# Sixteen rounds of substitutions in a nanobody against a Fis family transcriptional regulator

The target is a Fis family transcriptional regulator from Comamonas, and the sequence shown may be only one domain of it.

Target: MSRTRFFRSGGKPQGDPLKAINHHHTLLKAQEVADTMQPLRDGFGVMRAGVASHDHYVVVYTIFRIASEIEKQGVVRGLAEHIQQALQACDSYYSRCMCADVWTAHELEFSELDAMANMIELHEFQLKQLTLAELHAAARKLIARTQSTGGEVYRADIDLKNMKPMQQQKQGVPA

Starting nanobody: QVQLVESGGGLVQPGRSLRLSCAASGYSDPDTLSAWYRQAPGKQRELVASIGYGGSTHYADSVKGRFTISRDNGKNTVYLQMNSLKPEDTAVYYCNVGFGKYWGQGTQVTVSS

The two are predicted to dock like this:
């Protein structure tokens, strides 16, 4: 009786073992996709408005680097050129904002805006094709690179579940 | 622990060439932006060249066509080939990775007769 909930006429249903796949091995739910996308959309919004902090940039850049790791996994493929254009746009933007060791917010140039906006929509498409396990694997691979480079390159405290920007508070920057 | 070691600086005559190297240890991400900056006496540190994702490069206007940035991911090393050197290129040259976080100790380039 306790297992009759999954009973089907004629014996074992096709696909029952697939229904027993745990949460980490099922596709991301719509709300999980939306929540994961929110920090990226917020960071892009402040970059577009010309008021982004260094930490907002790091969030956007990191998420596009995660998109590159997702492409490399091969579960979702065909986005390599768009990822390259978005990351090169990030590099171009960074080079304008970080001058003389001082971060100064700038607006995105049109080509940068176009490349990043396109990749944001494509990243949402990537997420819809992934399990939580696959997303975490891509993020962990990027984080492992950060640790092998001393751990501090990407130490904006990005909660990968929420991808939220962190407030700047060290290196002599007042609160 | 990330360490960056610059080398290849020196005293050269105008019109000559130098190649700077920045060897990284504890750093293994070939796609992260790497850059060369320079600081002349009494001036602010300025970007000279950068190399980022997919090998995309950027140059300061003052060095375009004379300097070339490159990297060898197998050696974790970033290079700056400096051709047609001018006295105004005299500076301490610094390697940077990690979005301004990690800097080398600098290597002196002096262009003088």
């Amino acid at each position: 009786m306790s297992r009759t909930r999954f009973f089907r006429s004629g014996g074992k249903p096709q696909g029952d073992p697939l229904k027993a796949i745990n949460h980490h091995h099922t596709l991301l739910k719509a709300q999980e996709v939306a929540d994961t996308m929110q920090p990226l959309r917020d960071g892009f919004g402040v970059m577009r408005a010309g008021v982004a902090s260094h930490d907002h940039y790091v969030v956007v850049y990191t998420i596009f680097r995660i998109a590159s790791e997702i492409e490399k996994q091969g579960v979702v493929r065909g986005l390599a050129e768009h990822i390259q254009q978005a990351l090169q746009a990030c590099d171009s933007y960074y080079s304008r904002c970080m001058c003389a060791d001082v971060w100064t917010a700038h607006e995105l140039e049109f080509s940068e805006l176009d490349a990043m906006a396109n990749m944001i929509e494509l990243h949402e498409f990537q997420l819809k094709q992934l399990t939580l396990a696959e997303l975490h694997a891509a993020a962990r691979k990027l984080i492992a690179r950060t640790q092998s480079t001393g751990g501090e390159v990407y130490r904006a405290d990005i909660d990968l579940k929420n991808m939220k920007p962190m407030q700047q508070q060290k290196q002599g920057v007042p609160a | 622990q990330v360490q960056l070691v610059e080398s290849g600086g020196g005293l050269v005559q105008p019109g000559r060439s130098l190649r700077l190297s920045c060897a990284a240890s504890g750093y293994s991400d070939p796609d992260t932006l790497s850059a060369w900056y320079r600081q002349a006496p009494g001036k602010q540190r300025e970007l000279v060249a950068s190399i980022g994702y997919g090998g995309s490069t950027h140059y300061a206007d003052s060095v375009k066509g004379r300097f070339t940035i490159s990297r060898d991911n197998g050696k974790n090393t970033v290079y700056l080939q400096m051709n047609s050197l001018k006295p105004e290129d005299t500076a301490v040259y610094y390697c940077n990775v990690g979005f301004g976080k990690y800097w080398g100790q600098g290597t002196q380039v002096t262009v003088s007769s």

Residues are numbered sequentially along each chain shown. The structures here are computed, and so is every effect on binding: each comes from an interface score given by a structure prediction model, and no experiment has confirmed any of them.

**Round 1.** The first substitution is D29T, in CDR1. In the starting design, D29 forms a salt bridge with the target's R65 and a hydrogen bond to its Y154. Introduced into this binder, D29T is predicted to be a severe setback for binding, so the starting design remains the running best. The model cannot place the variant with confidence, leaving no new contacts to read. A likely reason is charge: threonine is neutral and cannot form a salt bridge with R65.

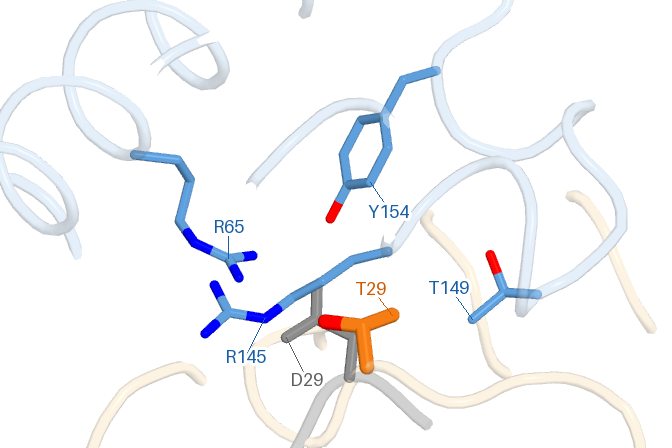
D29T, with the old side chain in gray, the new one in orange and the target's R65, R145, T149 and Y154 in blue, laid onto the earlier design's pose. Only one of the repeated predictions is pictured each time, with dashes for its possible hydrogen bonds; the discussion ignores those that don't recur across predictions.

**Round 2.** G26P/G98D changes two glycines, one in CDR1 and one in CDR3. G26 lies lightly against the target's S148, T149 and G150, and G98 just reaches V153. When G26P/G98D is introduced into the running best, predicted binding to the target declines sharply, and the starting design stays in place. No reliable pose emerges. Both new residues are bulkier than glycine, and proline is also rigid, which may disturb the loops. The pair cannot say which change matters more.

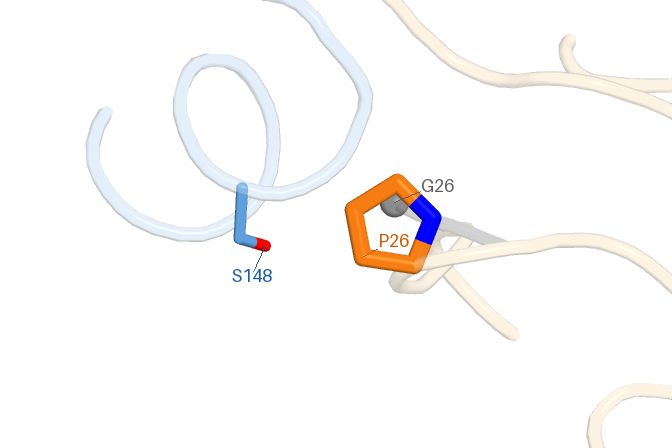
G26P near the target's S148, laid onto the earlier design's pose.

**Round 3.** Y53F removes a single hydroxyl group from CDR2. Y53 hydrogen-bonds to the target's S68 and rests against Q84 and L87, while its backbone hydrogen-bonds to Q88 and D91. Against the target, Y53F is predicted to make for a worse binder, and the starting design is kept. The variant's pose is too uncertain to compare contacts. Phenylalanine keeps the aromatic ring but has no hydroxyl, so the loss of the bond to S68 is a plausible cause.

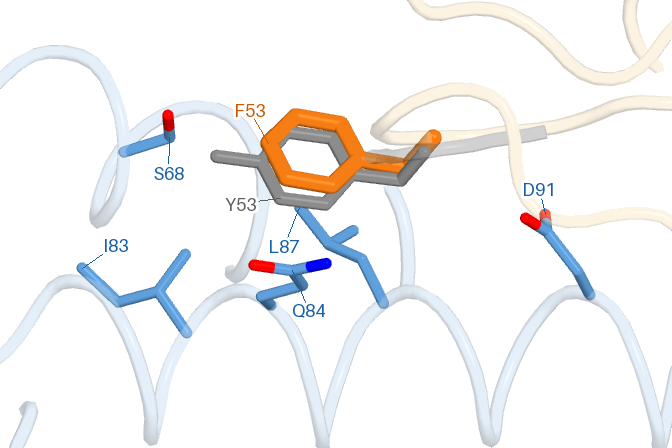
Y53F beside the target's S68, I83, Q84, L87 and D91.

**Round 4.** Y53Q tests the same CDR2 position with a side chain that is polar but not aromatic. The starting tyrosine still has its contacts with the target's S68, Q84 and L87, plus the backbone bonds to Q88 and D91. The modelled complex between the target and the Y53Q variant binds far less tightly than the running best, which is still the starting design. Again there is no trustworthy pose. Glutamine can form hydrogen bonds but lacks the ring, which suggests that polarity alone does not replace tyrosine here.

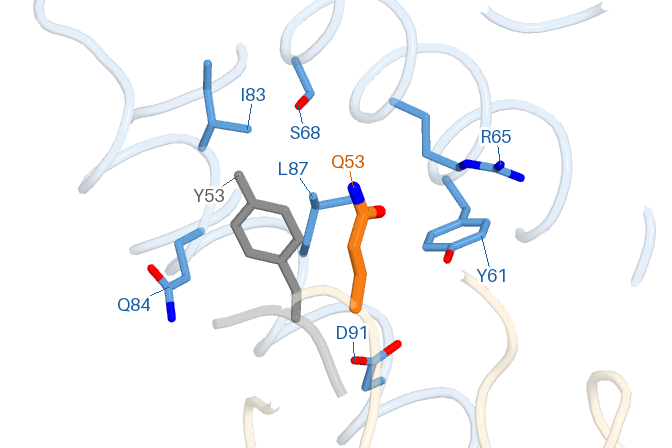
Y53Q with the target's Y61, R65, S68, I83, Q84, L87 and D91.

**Round 5.** S28D/Y53N combines a CDR1 substitution with another at position 53. S28 makes only slight contact with the target's S148 and T149, whereas Y53 has the fuller set of contacts described above. In the S28D/Y53N variant, the predicted bond with the target is much weaker than in the running best, so the starting design continues. The model settles on no dependable pose. Asparagine is smaller than tyrosine and has no aromatic ring, which may leave Q84 and L87 poorly covered, but S28D could share the blame.

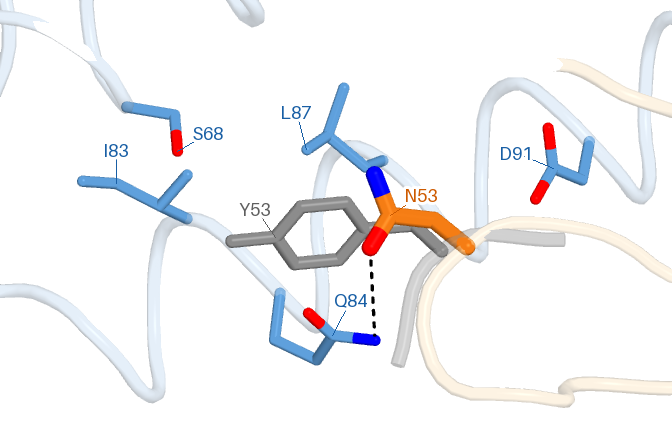
Y53N and the target's S68, I83, Q84, L87 and D91.

**Round 6.** H58R sits in CDR2, where H58 has no lasting contact with the target. Due to H58R, the interaction is predicted to be strongly reinforced, and the variant becomes the running best. R58 now hydrogen-bonds through its side chain to the backbone of the target's Q88 and lies against D91 and S92. Arginine is longer than histidine and reliably positive, so it probably reaches a surface that histidine misses, with the acidic D91 close by.

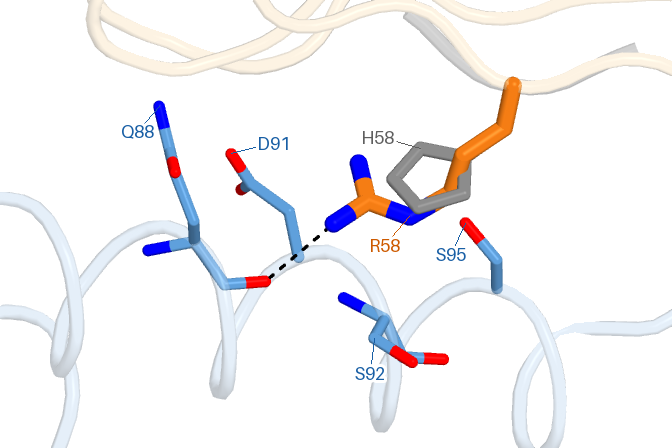
H58R facing the target's Q88, D91, S92 and S95.

**Round 7.** L33F/R58N enlarges a CDR1 side chain and replaces the arginine from round 6. L33 packs against the target's D91 and Y94; R58 holds the backbone of Q88 and touches D91 and S92. Introduced into this binder, L33F/R58N is predicted to be a setback for binding, and the H58R design remains the running best. F33 keeps its neighbors and adds S95, but N58 has no stable contact. Elsewhere, T32 loses its hydrogen bond to R65 and Y53 its backbone bond to Q88. Asparagine is shorter than arginine and uncharged, a likely part of the cost, though the two changes are not separated.

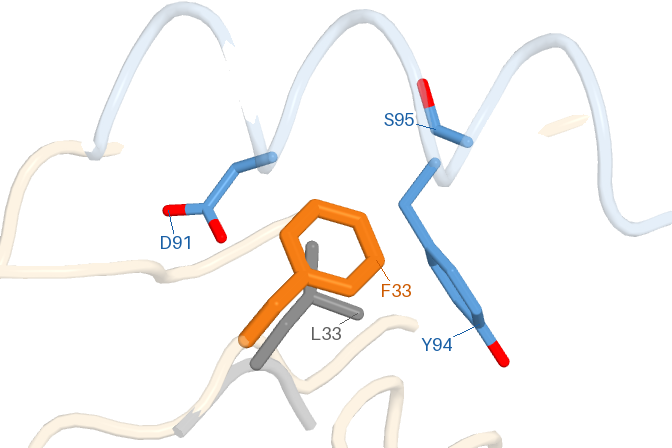
L33F next to the target's D91, Y94 and S95.

**Round 8.** P30D/T32V alters two CDR1 positions. P30 has no steady contact with the target, while T32 hydrogen-bonds to R65 and Y154. When P30D/T32V is introduced into the running best, predicted binding to the target improves, and the variant is carried forward. D30 comes just within reach of R145. V32 gives up the hydrogen bonds and only grazes Y61, R65 and Y154. Nearby, Y27 now packs on T146, S28 forms a backbone-to-backbone hydrogen bond with R145, and D29 packs on R145. A negative charge near R145 may help, but the pair shares the credit.

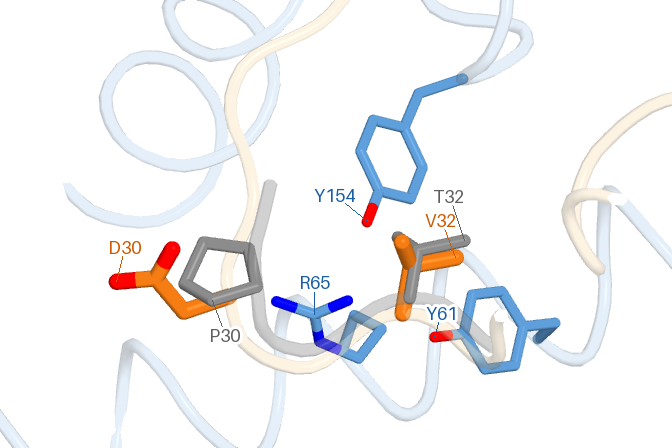
T32V and P30D, with the target's Y61, R65 and Y154.

**Round 9.** S28D/V32M returns to CDR1. S28 has its backbone bond to the target's R145, and V32 has light contact with Y61, R65 and Y154. Against the target, S28D/V32M is predicted to make for a far worse binder, so the P30D/T32V design stays the running best. Yet D28 keeps the backbone bond, and M32 packs on V153 and Y154, more firmly than valine did. These contacts do not explain the result, and the pair leaves open which substitution is responsible.

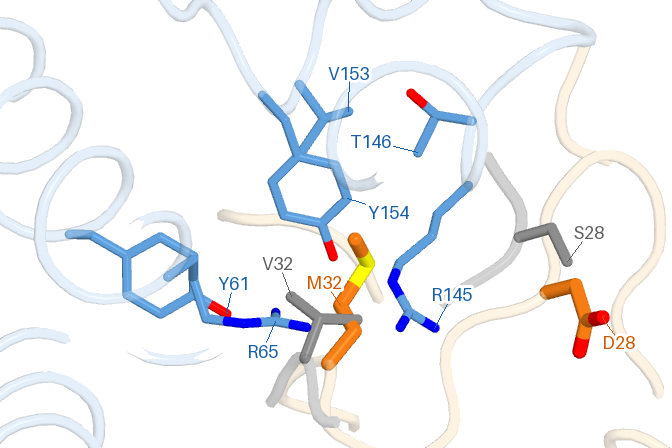
V32M and S28D among the target's Y61, R65, R145, T146, V153 and Y154.

**Round 10.** D31E lengthens an acidic CDR1 side chain by one carbon and leaves its charge unchanged. D31 forms a salt bridge with the target's K72. The modelled complex between the target and the D31E variant binds more tightly than the running best and takes its place. E31 forms salt bridges with R65, K72 and R145, and its backbone hydrogen-bonds to Y61. The whole pose shifts too: Y27 moves from T146 to G150 and G151, S28 trades its backbone bond with R145 for one with T149, and D29 no longer packs on R145. The longer reach of glutamate probably lets one negative charge serve three positive ones.

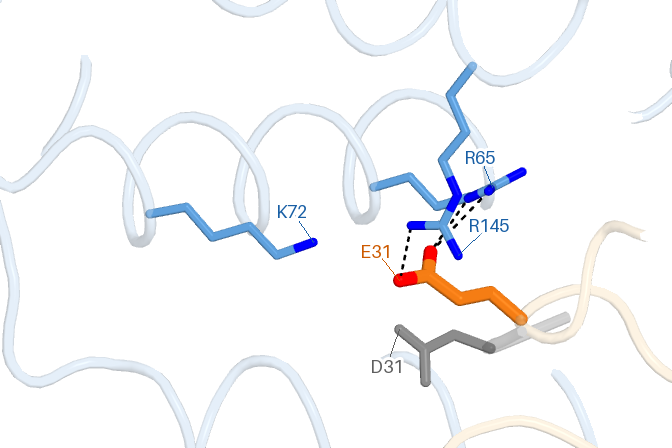
D31E and the target's R65, K72 and R145.

**Round 11.** S28M/S50D pairs a CDR1 position with one in CDR2. S28 contributes its backbone bond to the target's T149, and S50 hydrogen-bonds to S95. In the S28M/S50D variant, the predicted bond with the target is much weaker than in the running best, which remains the D31E design. No pose is firm enough to compare. Aspartate is larger than serine and charged, so it may suit the spot beside S95 poorly, although S28M could also contribute.

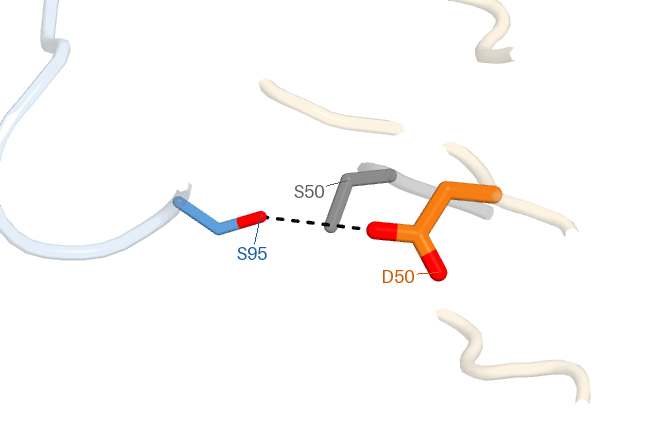
S50D close to the target's S95.

**Round 12.** L33F/Y53L swaps an aliphatic side chain for an aromatic one in CDR1 and does the reverse in CDR2. L33 packs on the target's D91 and Y94. Y53 now covers Q84 and L87 and keeps its backbone bonds to Q88 and D91, but no longer shows the bond to S68. Due to L33F/Y53L, the interaction is predicted to be badly undermined, and the D31E design is retained. The new pose is unreliable. Leucine is greasy but has neither ring nor hydroxyl, which may be why it cannot stand in for Y53; the part played by L33F is unclear.

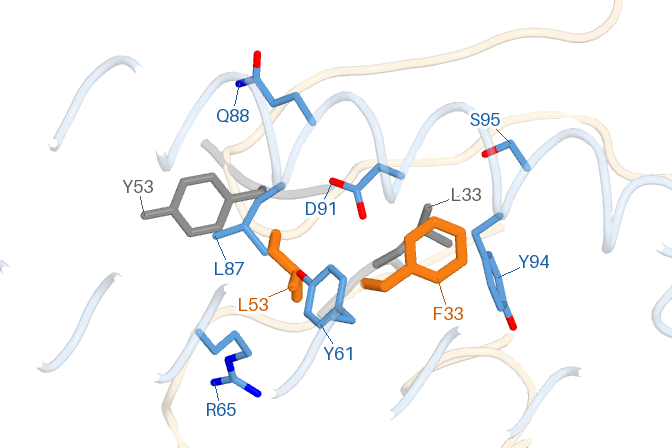
Y53L and L33F near the target's Y61, R65, L87, Q88, D91, Y94 and S95, laid onto the earlier design's pose.

**Round 13.** E31N/F99S touches CDR1 and CDR3. E31 holds the three salt bridges to the target's R65, K72 and R145. F99 packs on Y57, V58 and Y61, and its backbone hydrogen-bonds to H54. Introduced into this binder, E31N/F99S is predicted to be a severe setback for binding, leaving the D31E design in front. The model offers no confident arrangement. Asparagine has no charge and serine no aromatic ring, so either loss, or both, could be at fault.

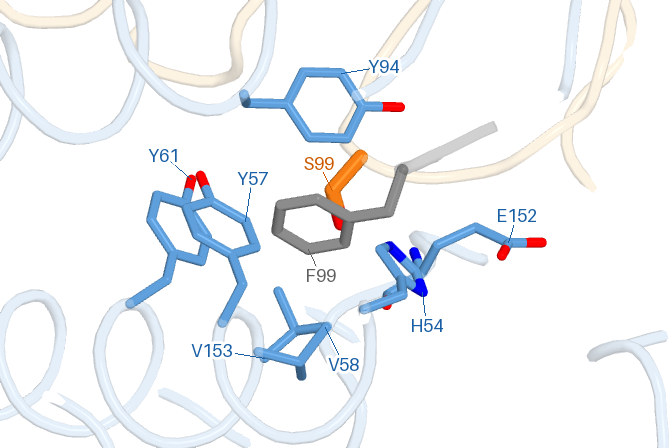
F99S with the target's H54, Y57, V58, Y61, Y94, E152 and V153.

**Round 14.** G52P/Y53P places two prolines side by side in CDR2. G52 makes slight contact with the target's D91, while Y53 covers Q84 and L87 and uses its backbone to bond Q88 and D91. When G52P/Y53P is introduced into the running best, predicted binding to the target declines sharply, and the D31E design holds its place. The pose is again uncertain. Proline is rigid and lacks the backbone N–H of other residues, so the loop's shape and its backbone bonds may both suffer.

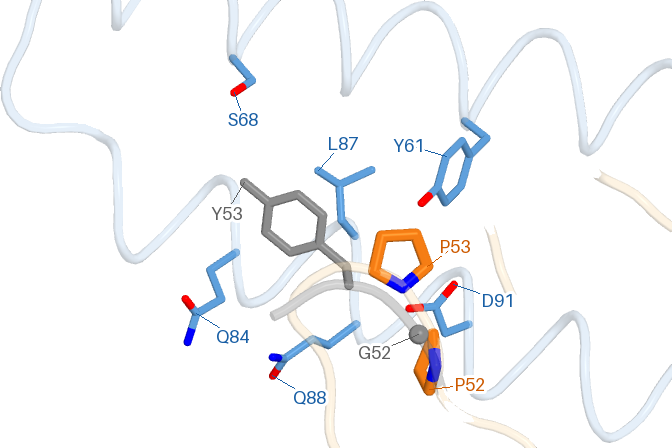
Y53P and G52P by the target's Y61, S68, Q84, L87, Q88 and D91, laid onto the earlier design's pose.

**Round 15.** K101R exchanges one positive side chain for another in CDR3. K101 forms a salt bridge with the target's E152. Against the target, K101R is predicted to make for a worse binder, and the D31E design is kept. R101 retains the salt bridge and also packs on E152, while F99 gains a backbone hydrogen bond to Y94. On contacts alone the variant looks at least as good, so they do not account for the decline.

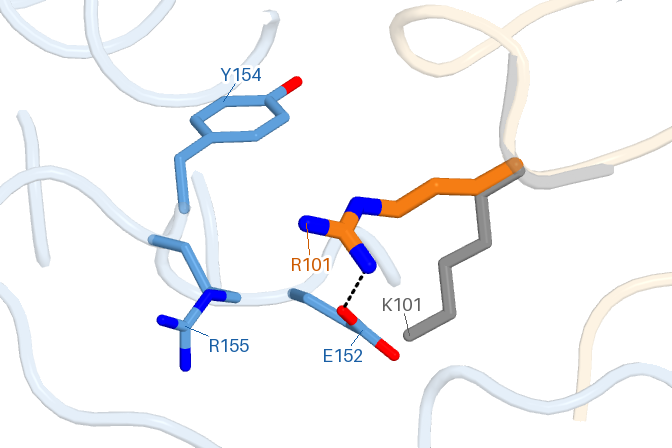
K101R with the target's E152, Y154 and R155.

**Round 16.** S50A/G54F changes two CDR2 positions. S50 hydrogen-bonds to the target's S95, and G54 lightly touches Q88. The modelled complex between the target and the S50A/G54F variant binds far less tightly than the running best. No dependable pose is available. Alanine cannot make serine's side-chain hydrogen bond, and phenylalanine is far bulkier than glycine; either could plausibly hurt.

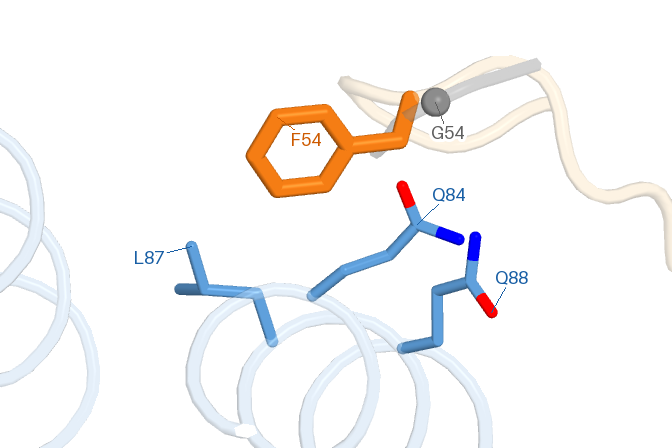
G54F beside the target's Q84, L87 and Q88, laid onto the earlier design's pose.

The overall best is therefore the round 10 design, which carries H58R, P30D, T32V and D31E. It is predicted to bind far better than the starting nanobody.

Final nanobody: QVQLVESGGGLVQPGRSLRLSCAASGYSDDEVLSAWYRQAPGKQRELVASIGYGGSTRYADSVKGRFTISRDNGKNTVYLQMNSLKPEDTAVYYCNVGFGKYWGQGTQVTVSS

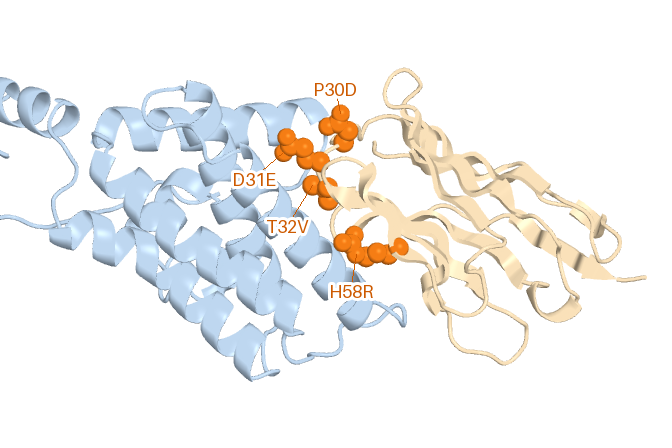
The whole final complex, with the target in pale blue, the binder in pale orange and the side chains that differ from the start as orange spheres.

## What this target wants from a binder

The predictions favor negative charge in CDR1, facing the target's basic R65, K72 and R145. Position 29 wants its aspartate, since threonine alone costs a great deal. Position 31 wants an acid, and the longer glutamate does better than aspartate. Aspartate at 30 with valine at 32 also helps, though only as a pair.

In CDR2, position 53 wants tyrosine. Phenylalanine and glutamine each lose on their own, and asparagine, leucine and proline lose in company, so neither ring nor polarity seems enough alone. Position 58 wants a long, positive side chain: arginine beats histidine by a wide margin, and the pair that replaces it with asparagine loses. Serine at 50 is the safer choice beside S95, although aspartate and alanine were tried there only in pairs.

In CDR3, lysine at 101 is preferred over arginine opposite E152, for reasons the contacts do not reveal. F99 fills an aromatic role against Y57, V58 and Y61, but its value was tested only alongside the loss of E31. L33 packs well on D91 and Y94, and phenylalanine there has appeared only in losing pairs.

What to avoid is neutralizing the acids of CDR1, trimming Y53, or adding bulk or proline at the glycines at 26, 52, 54 and 98. That last caution is tentative, because each glycine was changed together with another residue. Finally, more contacts do not guarantee a better prediction, as rounds 9 and 15 show.